The target is an HTH arsR-type domain-containing protein from Enterobacterales.

Target sequence: MHDLSDEFQRANEAQFFLKSISNPSRLLILCALMKTPGLSNSEIATLCGLSVSSTSQYLVKMIDIGILERKKTGKEAHYSIKDERVIEVLTILKKIF

Starting binder sequence: SKYVKYILLAAEILYLYYSSKGNLDPSEEEVEELANKTLKETLKEFGKGMSEEEIEEKAEELNKDTVELFKEFAKIMKEAEEEDN

Predicted complex (target, then binder):
């Protein structure tokens, strides 16, 4: 039997999660990173057809909310998906398309 | 519970799909069909050791809850957009 507070917590987390990744440009970036983890900003911008400036803004936001992680190896920062829920969602979403 | 996770995941996927199409008010029949397909793929990917027969049976069992949860997501997110206007 579900505790009512548990249901509210799940609903809030789901809403926040959906709001975080429902943006089309964010989804493009996430798809690119799922296919190839560890891309740089410029590589992501090229693959997604976005400006470097726009790509940077999306990346900063997604790191800030915990969806992506950034690692610097050498002179460039490289990005990968941190939140496993994103990988799970995108895996199924791609199979449906 | 294990199956609550699959309902949640499938409903999230339905929301992302319809949101990307700009249609958060699809027909009941459309949603039920996509929910069935989505649940089958979710169970196939994450439901360890399930036969095709078990997957089909479970997807049918979970369909109504998945569709209802998608409708709740769509309702809540639509109301949030209206507040911004």
């Amino acid at each position: 039997m579900h505790d009512l507070s548990d249901e509210f917590q799940r609903a809030n987390e789901a809403q926040f999660f959906l709001k975080s990744i429902s943006n089309p440009s964010r989804l493009l970036i996430l798809c690119a990173l799922m296919k190839t983890p560890g891309l740089s900003n410029s590589e992501i911008a090229t693959l997604c057809g976005l400006s470097v400036s726009s790509t940077s803004q999306y990346l900063v936001k997604m790191i800030d909310i915990g969806i992506l992680e950034r690692k610097k190896t050498g002179k460039e920062a490289h990005y990968s998906i941190k939140d496993e829920r994103v990988i799970e969602v995108l895996t199924i979403l791609k199979k449906i398309f | 519970s294990k199956y609550v996770k699959y309902i949640l995941l499938a409903a999230e996927i339905l929301y992302l799909y319809y949101s990307s199409k700009g249609n958060l008010d699809p027909s009941e029949e459309e949603v039920e069909e996509l929910a069935n397909k989505t649940l089958k793929e979710t169970l196939k990917e994450f439901g360890k050791g399930m036969s095709e027969e078990e997957i089909e049976e479970k997807a049918e069992e979970l369909n109504k809850d998945t569709v209802e949860l998608f409708k709740e997501f769509a309702k809540i997110m639509k109301e949030a957009e209206e507040e911004d206007n």

All structures and binding effects described here are computed predictions, not measurements.

The binder with I13N and L34E is predicted to bind far less avidly than the starting design. In the starting binder, Ile13 on helix 1 rests against target Ile92 and Leu93, while Leu34 on helix 2 only grazes target Ile96. The mutant has no reliably modelled binding position. A polar amide facing two hydrophobic side chains is a plausible cause, although the two mutations cannot be judged separately. The starting design remains the running best.

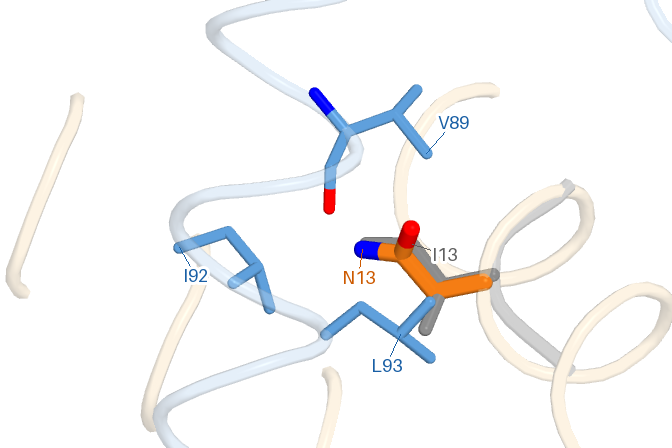
I13N, overlaid on the earlier design's pose, with the old side chain in gray, the new one in orange, and target Val89, Ile92 and Leu93 in blue. Only one of the repeated predictions is pictured each time, with dashes for its possible hydrogen bonds; only those that persist from model to model count as bonds in the text.

The mutant combining L9Q and Y15F is expected to be a worse binder. Both sites lie on helix 1, where Leu9 contacts target Glu88 and Val89, and Tyr15 contacts target Leu18. One mutation adds polarity and the other removes a hydroxyl. No dependable complex emerges to show which matters more, and neither is kept.

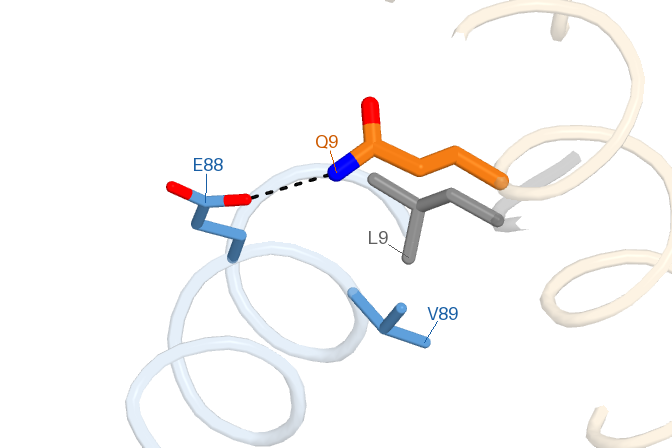
L9Q beside target Glu88 and Val89.

With L9S alone, predicted binding drops. Serine is short and polar, a poor replacement for leucine against target Val89 and the hydrocarbon part of Glu88. The mutant's placement is uncertain, but the result suggests that binder position 9 contributes nonpolar packing.

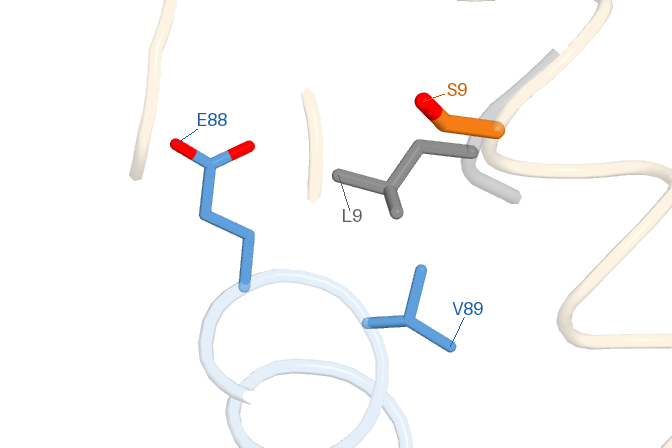
L9S beside target Glu88 and Val89.

Modelling suggests that the binder retains about the same affinity with L16A. On helix 1, Leu16 touches target Leu18, Ile21 and Ser22, whereas alanine reaches only Ile21. Binder Glu12 also loses target Leu18, and binder Phe73 loses target Ala14. In return, binder Tyr15 and Ser19 settle against target Ser22, with Ser19 hydrogen bonding to its backbone. These gains may offset the losses. The running best keeps Leu16.

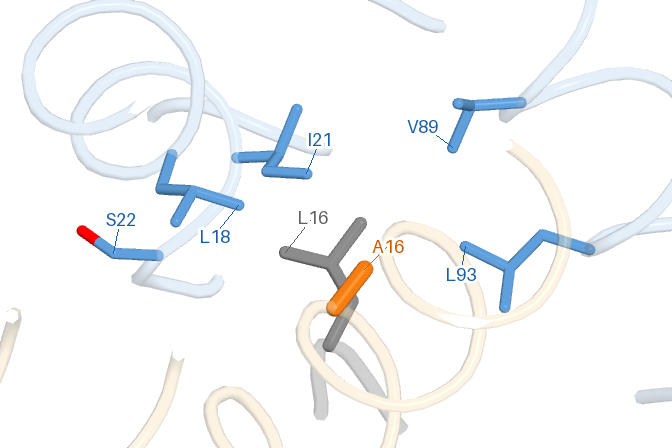
L16A among target Leu18, Ile21, Ser22, Val89 and Leu93.

If the binder acquires I13M and F46M, the complex is predicted to be much less stable. Binder Ile13 lies against target Ile92 and Leu93, and Phe46 on binder helix 2 lies against target Glu88 and Ile92. With two methionines, no convincing bound arrangement is found. Both sites stay hydrophobic, so shape or rigidity probably matters at one or both.

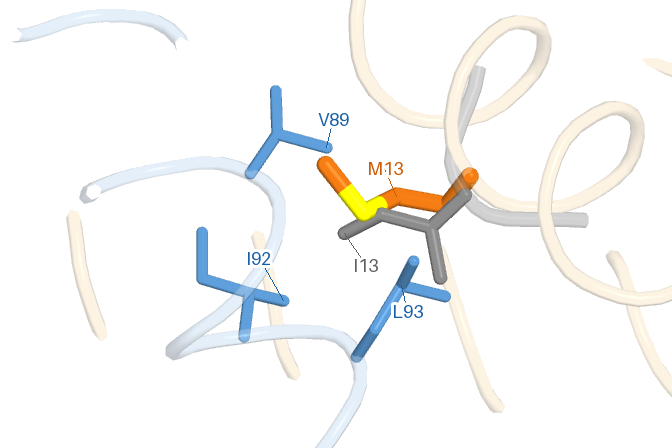
I13M facing target Val89, Ile92 and Leu93.

The binder with E12V and Y17F is expected to bind about as avidly as the running best. On helix 1, Val12 preserves the glutamate's contacts with target Phe17 and Leu18 and adds Val89. The ring at binder position 17 still meets target Phe97. Elsewhere, binder Ala80 gains target Gln15 and binder Leu16 loses target Leu18. Neither the charge nor the hydroxyl appears essential in this pairing, which is not carried forward.

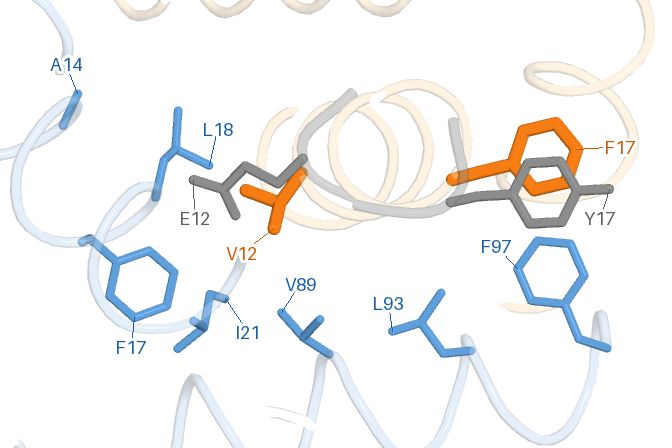
E12V and Y17F with target Ala14, Phe17, Leu18, Ile21, Val89, Leu93 and Phe97.

K37Y together with E41F gives what is predicted to be a poorer binder. On helix 2, Lys37 leans on target Ile96, and Glu41 brushes target Ile92 and Lys95. The aromatic rings may be too bulky here, or the lost charges may have supported the helix. The mutant cannot be placed firmly enough for its contacts to decide the matter.

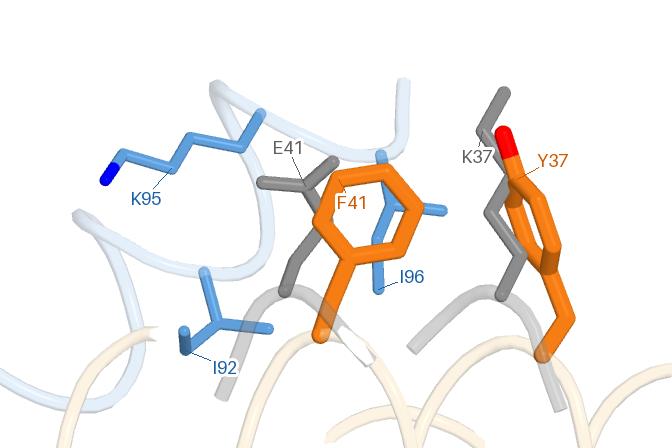
K37Y and E41F near target Ile92, Lys95 and Ile96.

Given L16Q, computed binding falls sharply. The leucine's contacts with target Leu18, Ile21 and Ser22 give way to a poorly defined complex. Since alanine is tolerated at this position, losing leucine is unlikely to be the whole problem. More probably, glutamine brings an amide into largely nonpolar surroundings that cannot replace its hydrogen bonds to water.

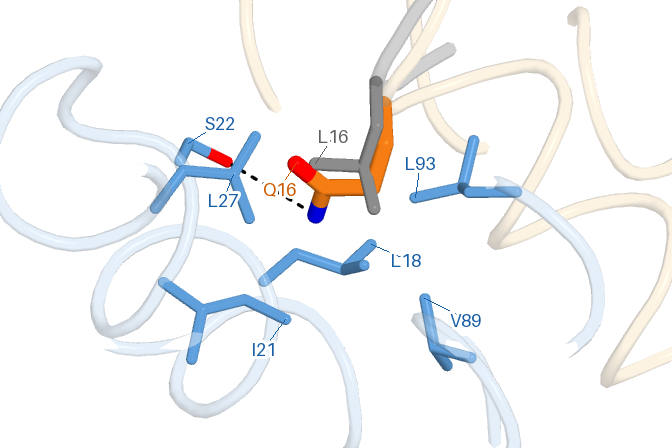
L16Q among target Leu18, Ile21, Ser22, Leu27, Val89 and Leu93.

Modelling indicates that, with S20I and F46K, the binder gains a great deal of affinity. Ser20 on helix 1 has no consistent partner, but isoleucine reaches target Leu27 and Phe97, extending the hydrophobic interface. On helix 2, Lys46 gives up the phenylalanine's contact with target Ile92 but stays against target Glu88 and forms a salt bridge with it. Binder Tyr17 and Leu34 both gain packing against target Ile96, while binder Lys5 loses its bridge to target Glu88 and binder Glu45 loses target Thr91. The new packing, the new charge pair or both could account for the gain. This mutant becomes the running best.

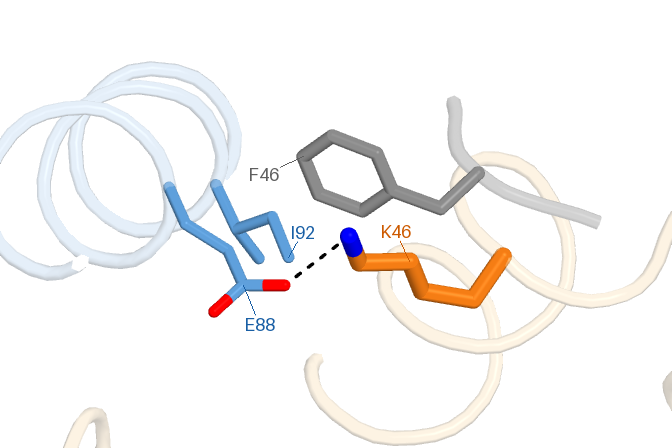
F46K next to target Glu88 and Ile92.

Adding S19G is expected to make the complex much less stable. Ser19 on binder helix 1 only skims target Ser22, and glycine makes no lasting contact. So small a loss hardly explains so large an effect. Glycine's flexibility may also loosen the helix beside the newly installed Ile20.

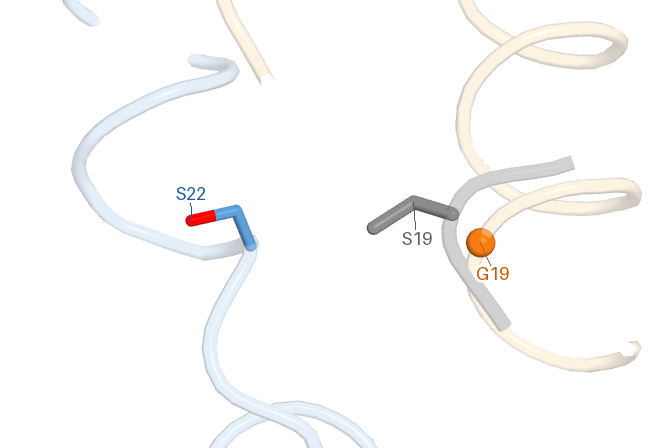
S19G opposite target Ser22.

The binder with Y17L and S19N is predicted to bind less avidly than the running best. Binder Leu17 keeps the tyrosine's contacts with target Ile96 and Phe97 and adds Leu93, while binder Asn19 turns a marginal touch into a hydrogen bond to the backbone of target Ser22. On helix 2, however, Leu34 loses target Ile96 and Glu41 loses target Lys95. Gains at the mutated sites may be outweighed by such losses elsewhere.

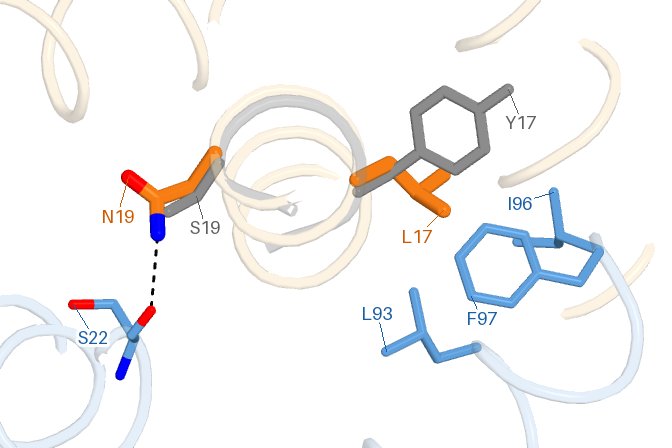
Y17L and S19N with target Ser22, Leu93, Ile96 and Phe97.

The S19A mutant is computed to be a weaker binder. Alanine loses the serine's faint contact with target Ser22, although binder Phe73 picks up target Gln15. Alanine favors helices, so helix stability alone cannot explain the results at position 19. The side chain's reach toward the target may count as well.

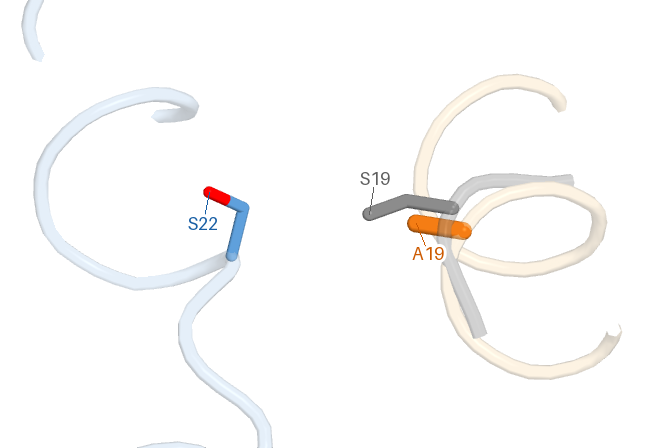
S19A opposite target Ser22.

With S19M, predicted binding rises. Where serine scarcely reaches target Ser22, methionine lies against both Ser22 and Pro24 in a target loop. Its long, flexible, nonpolar side chain seems to cover surface that the shorter residues miss. S19M joins S20I and F46K in the running best.

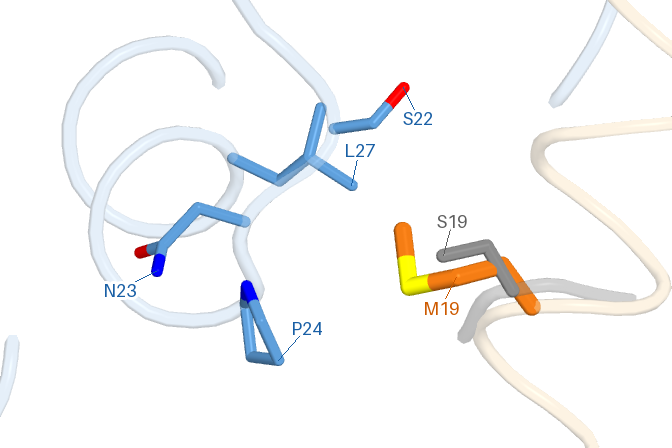
S19M alongside target Ser22, Asn23, Pro24 and Leu27.

Modelling suggests that the binder loses affinity with L34E and A80Y. On helix 3, Ala80 hardly meets target Lys19, whereas tyrosine rests against it and hydrogen bonds to target Gln15. Binder Glu34, however, retains only a trace of the leucine's contact with target Ile96. Binder Lys37 loses both its packing and its backbone hydrogen bond to that residue, and binder Leu9 loses target Val89. A charge beside the hydrophobic Ile96 is a likely liability, but L34E is not tested alone.

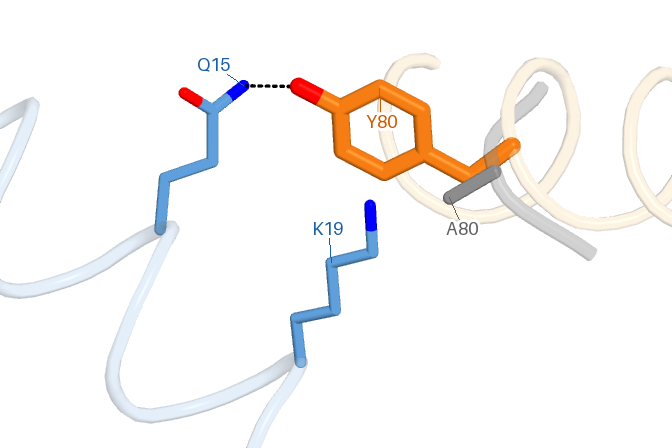
A80Y near target Gln15 and Lys19.

If the binder acquires E12Q, the modelled complex is about as stable as before. Binder Glu12 contacts target Ala14, Phe17 and Leu18. Glutamine lets go of Phe17, keeps the other two and hydrogen bonds to the Ala14 backbone. Binder Leu8 and Leu16 gain target Ala11 and Leu93, respectively, while binder Glu41 loses target Ile96. The charge at position 12 again looks dispensable, and the running best is unchanged.

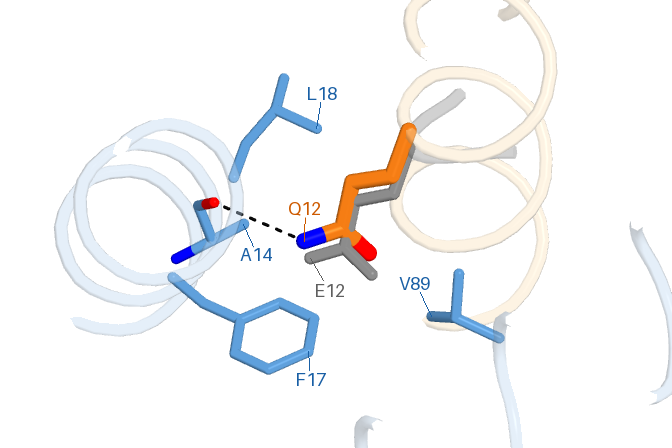
E12Q facing target Ala14, Phe17, Leu18 and Val89.

The binder with K5R is expected to bind about as avidly as the running best. Lys5 on helix 1 now has no regular partner, and arginine forms a salt bridge with target Glu88. That bridge may add little because binder Lys46 already pairs with the same carboxylate. The mutation is not kept.

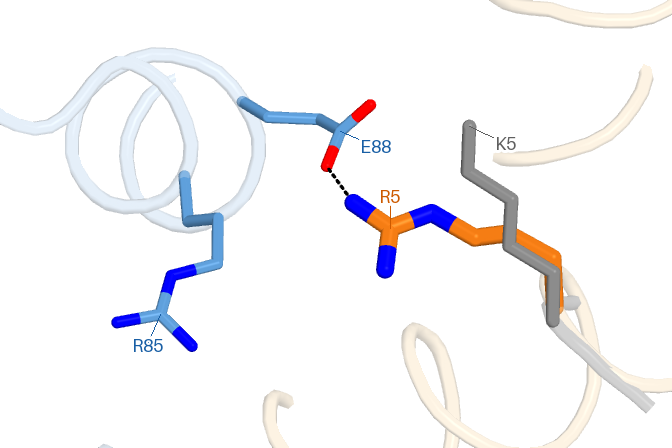
K5R near target Arg85 and Glu88.

E12D is predicted to yield a worse binder. Aspartate preserves the charge but is one methylene shorter, and it keeps target Leu18 while losing Ala14 and Phe17. Binder Leu9 and Glu41 also lose target Ile92 and Ile96, respectively. Considered with valine and glutamine, this suggests that position 12 needs enough hydrocarbon surface for packing.

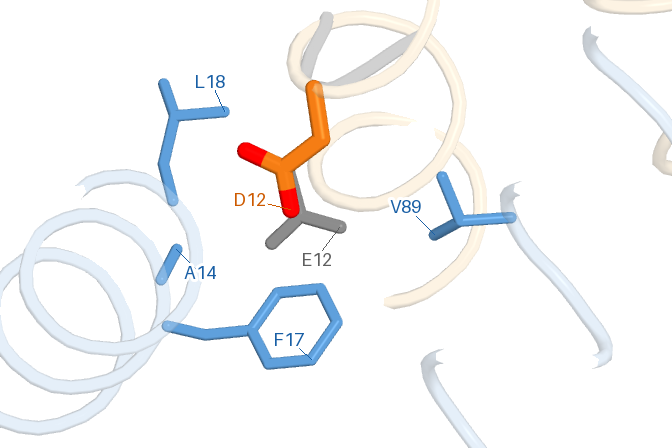
E12D facing target Ala14, Phe17, Leu18 and Val89.

Given S1E and L9I, predicted binding drops steeply. At the binder's N terminus, Ser1 lightly touches target Arg10, and glutamate finds no stable partner. Binder Leu9 sits against target Val89 and Ile92, whereas isoleucine merely grazes Glu88 and Ile92. Binder Met77 gains target Gln15. Branching close to the backbone may spoil the fit at position 9, though a contribution from S1E cannot be excluded.

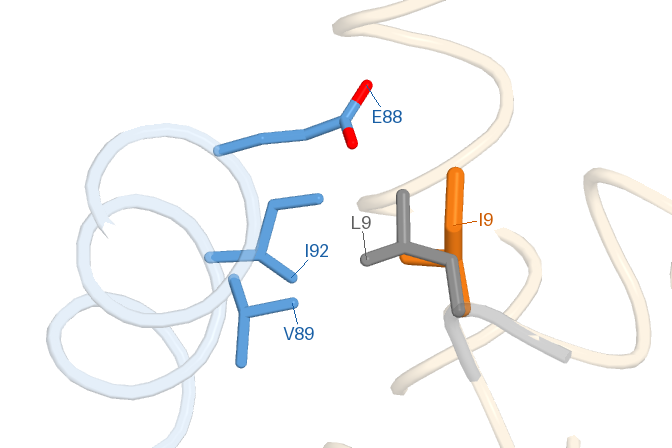
L9I beside target Glu88, Val89 and Ile92.

The best design overall carries S19M, S20I and F46K, and it is predicted to bind far better than the starting design.

Final binder sequence: SKYVKYILLAAEILYLYYMIKGNLDPSEEEVEELANKTLKETLKEKGKGMSEEEIEEKAEELNKDTVELFKEFAKIMKEAEEEDN

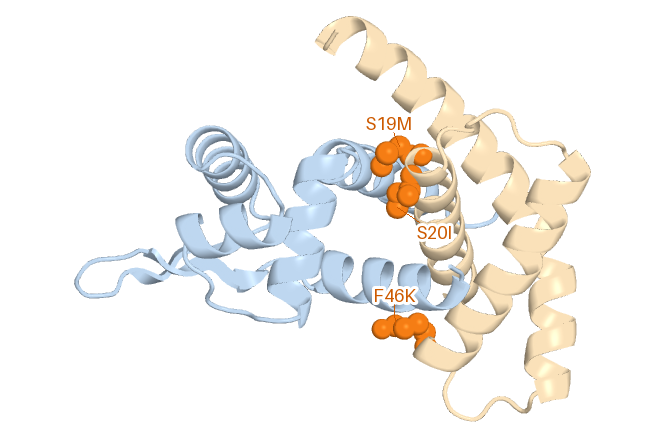
The final complex, with the target in pale blue, the binder in pale orange, and the side chains introduced by S19M, S20I and F46K as orange spheres.

Against this target, the predictions favor a largely hydrophobic face on binder helix 1. Leu9 and Ile13 cover the target patch formed by Val89, Ile92 and Leu93. Position 16 suits a nonpolar residue, either leucine or alanine, and position 12 appears to need packing surface more than charge. Farther along, the favored combination is an aromatic ring at 17 against target Ile96 and Phe97, methionine at 19 against target Ser22 and Pro24, and isoleucine at 20 against target Leu27 and Phe97.

On binder helix 2, the favored design holds target Ile96 with Leu34 and Lys37, and pairs Glu45 with target Lys95 and Lys46 with target Glu88. The benefit of Lys46 cannot be separated from that of Ile20. Binder Phe73, Ile76 and Met77 on helix 3 add nonpolar contacts, though their preferences are untested.

The predictions argue against serine at binder position 9, aspartate at 12, glutamine at 16, and glycine or alanine at 19. Paired mutations suggest, less firmly, avoiding glutamine or isoleucine at 9, asparagine or methionine at 13, glutamate at 34, and aromatic rings at 37 and 41. An extra hydrogen bond or salt bridge does not by itself ensure better predicted binding.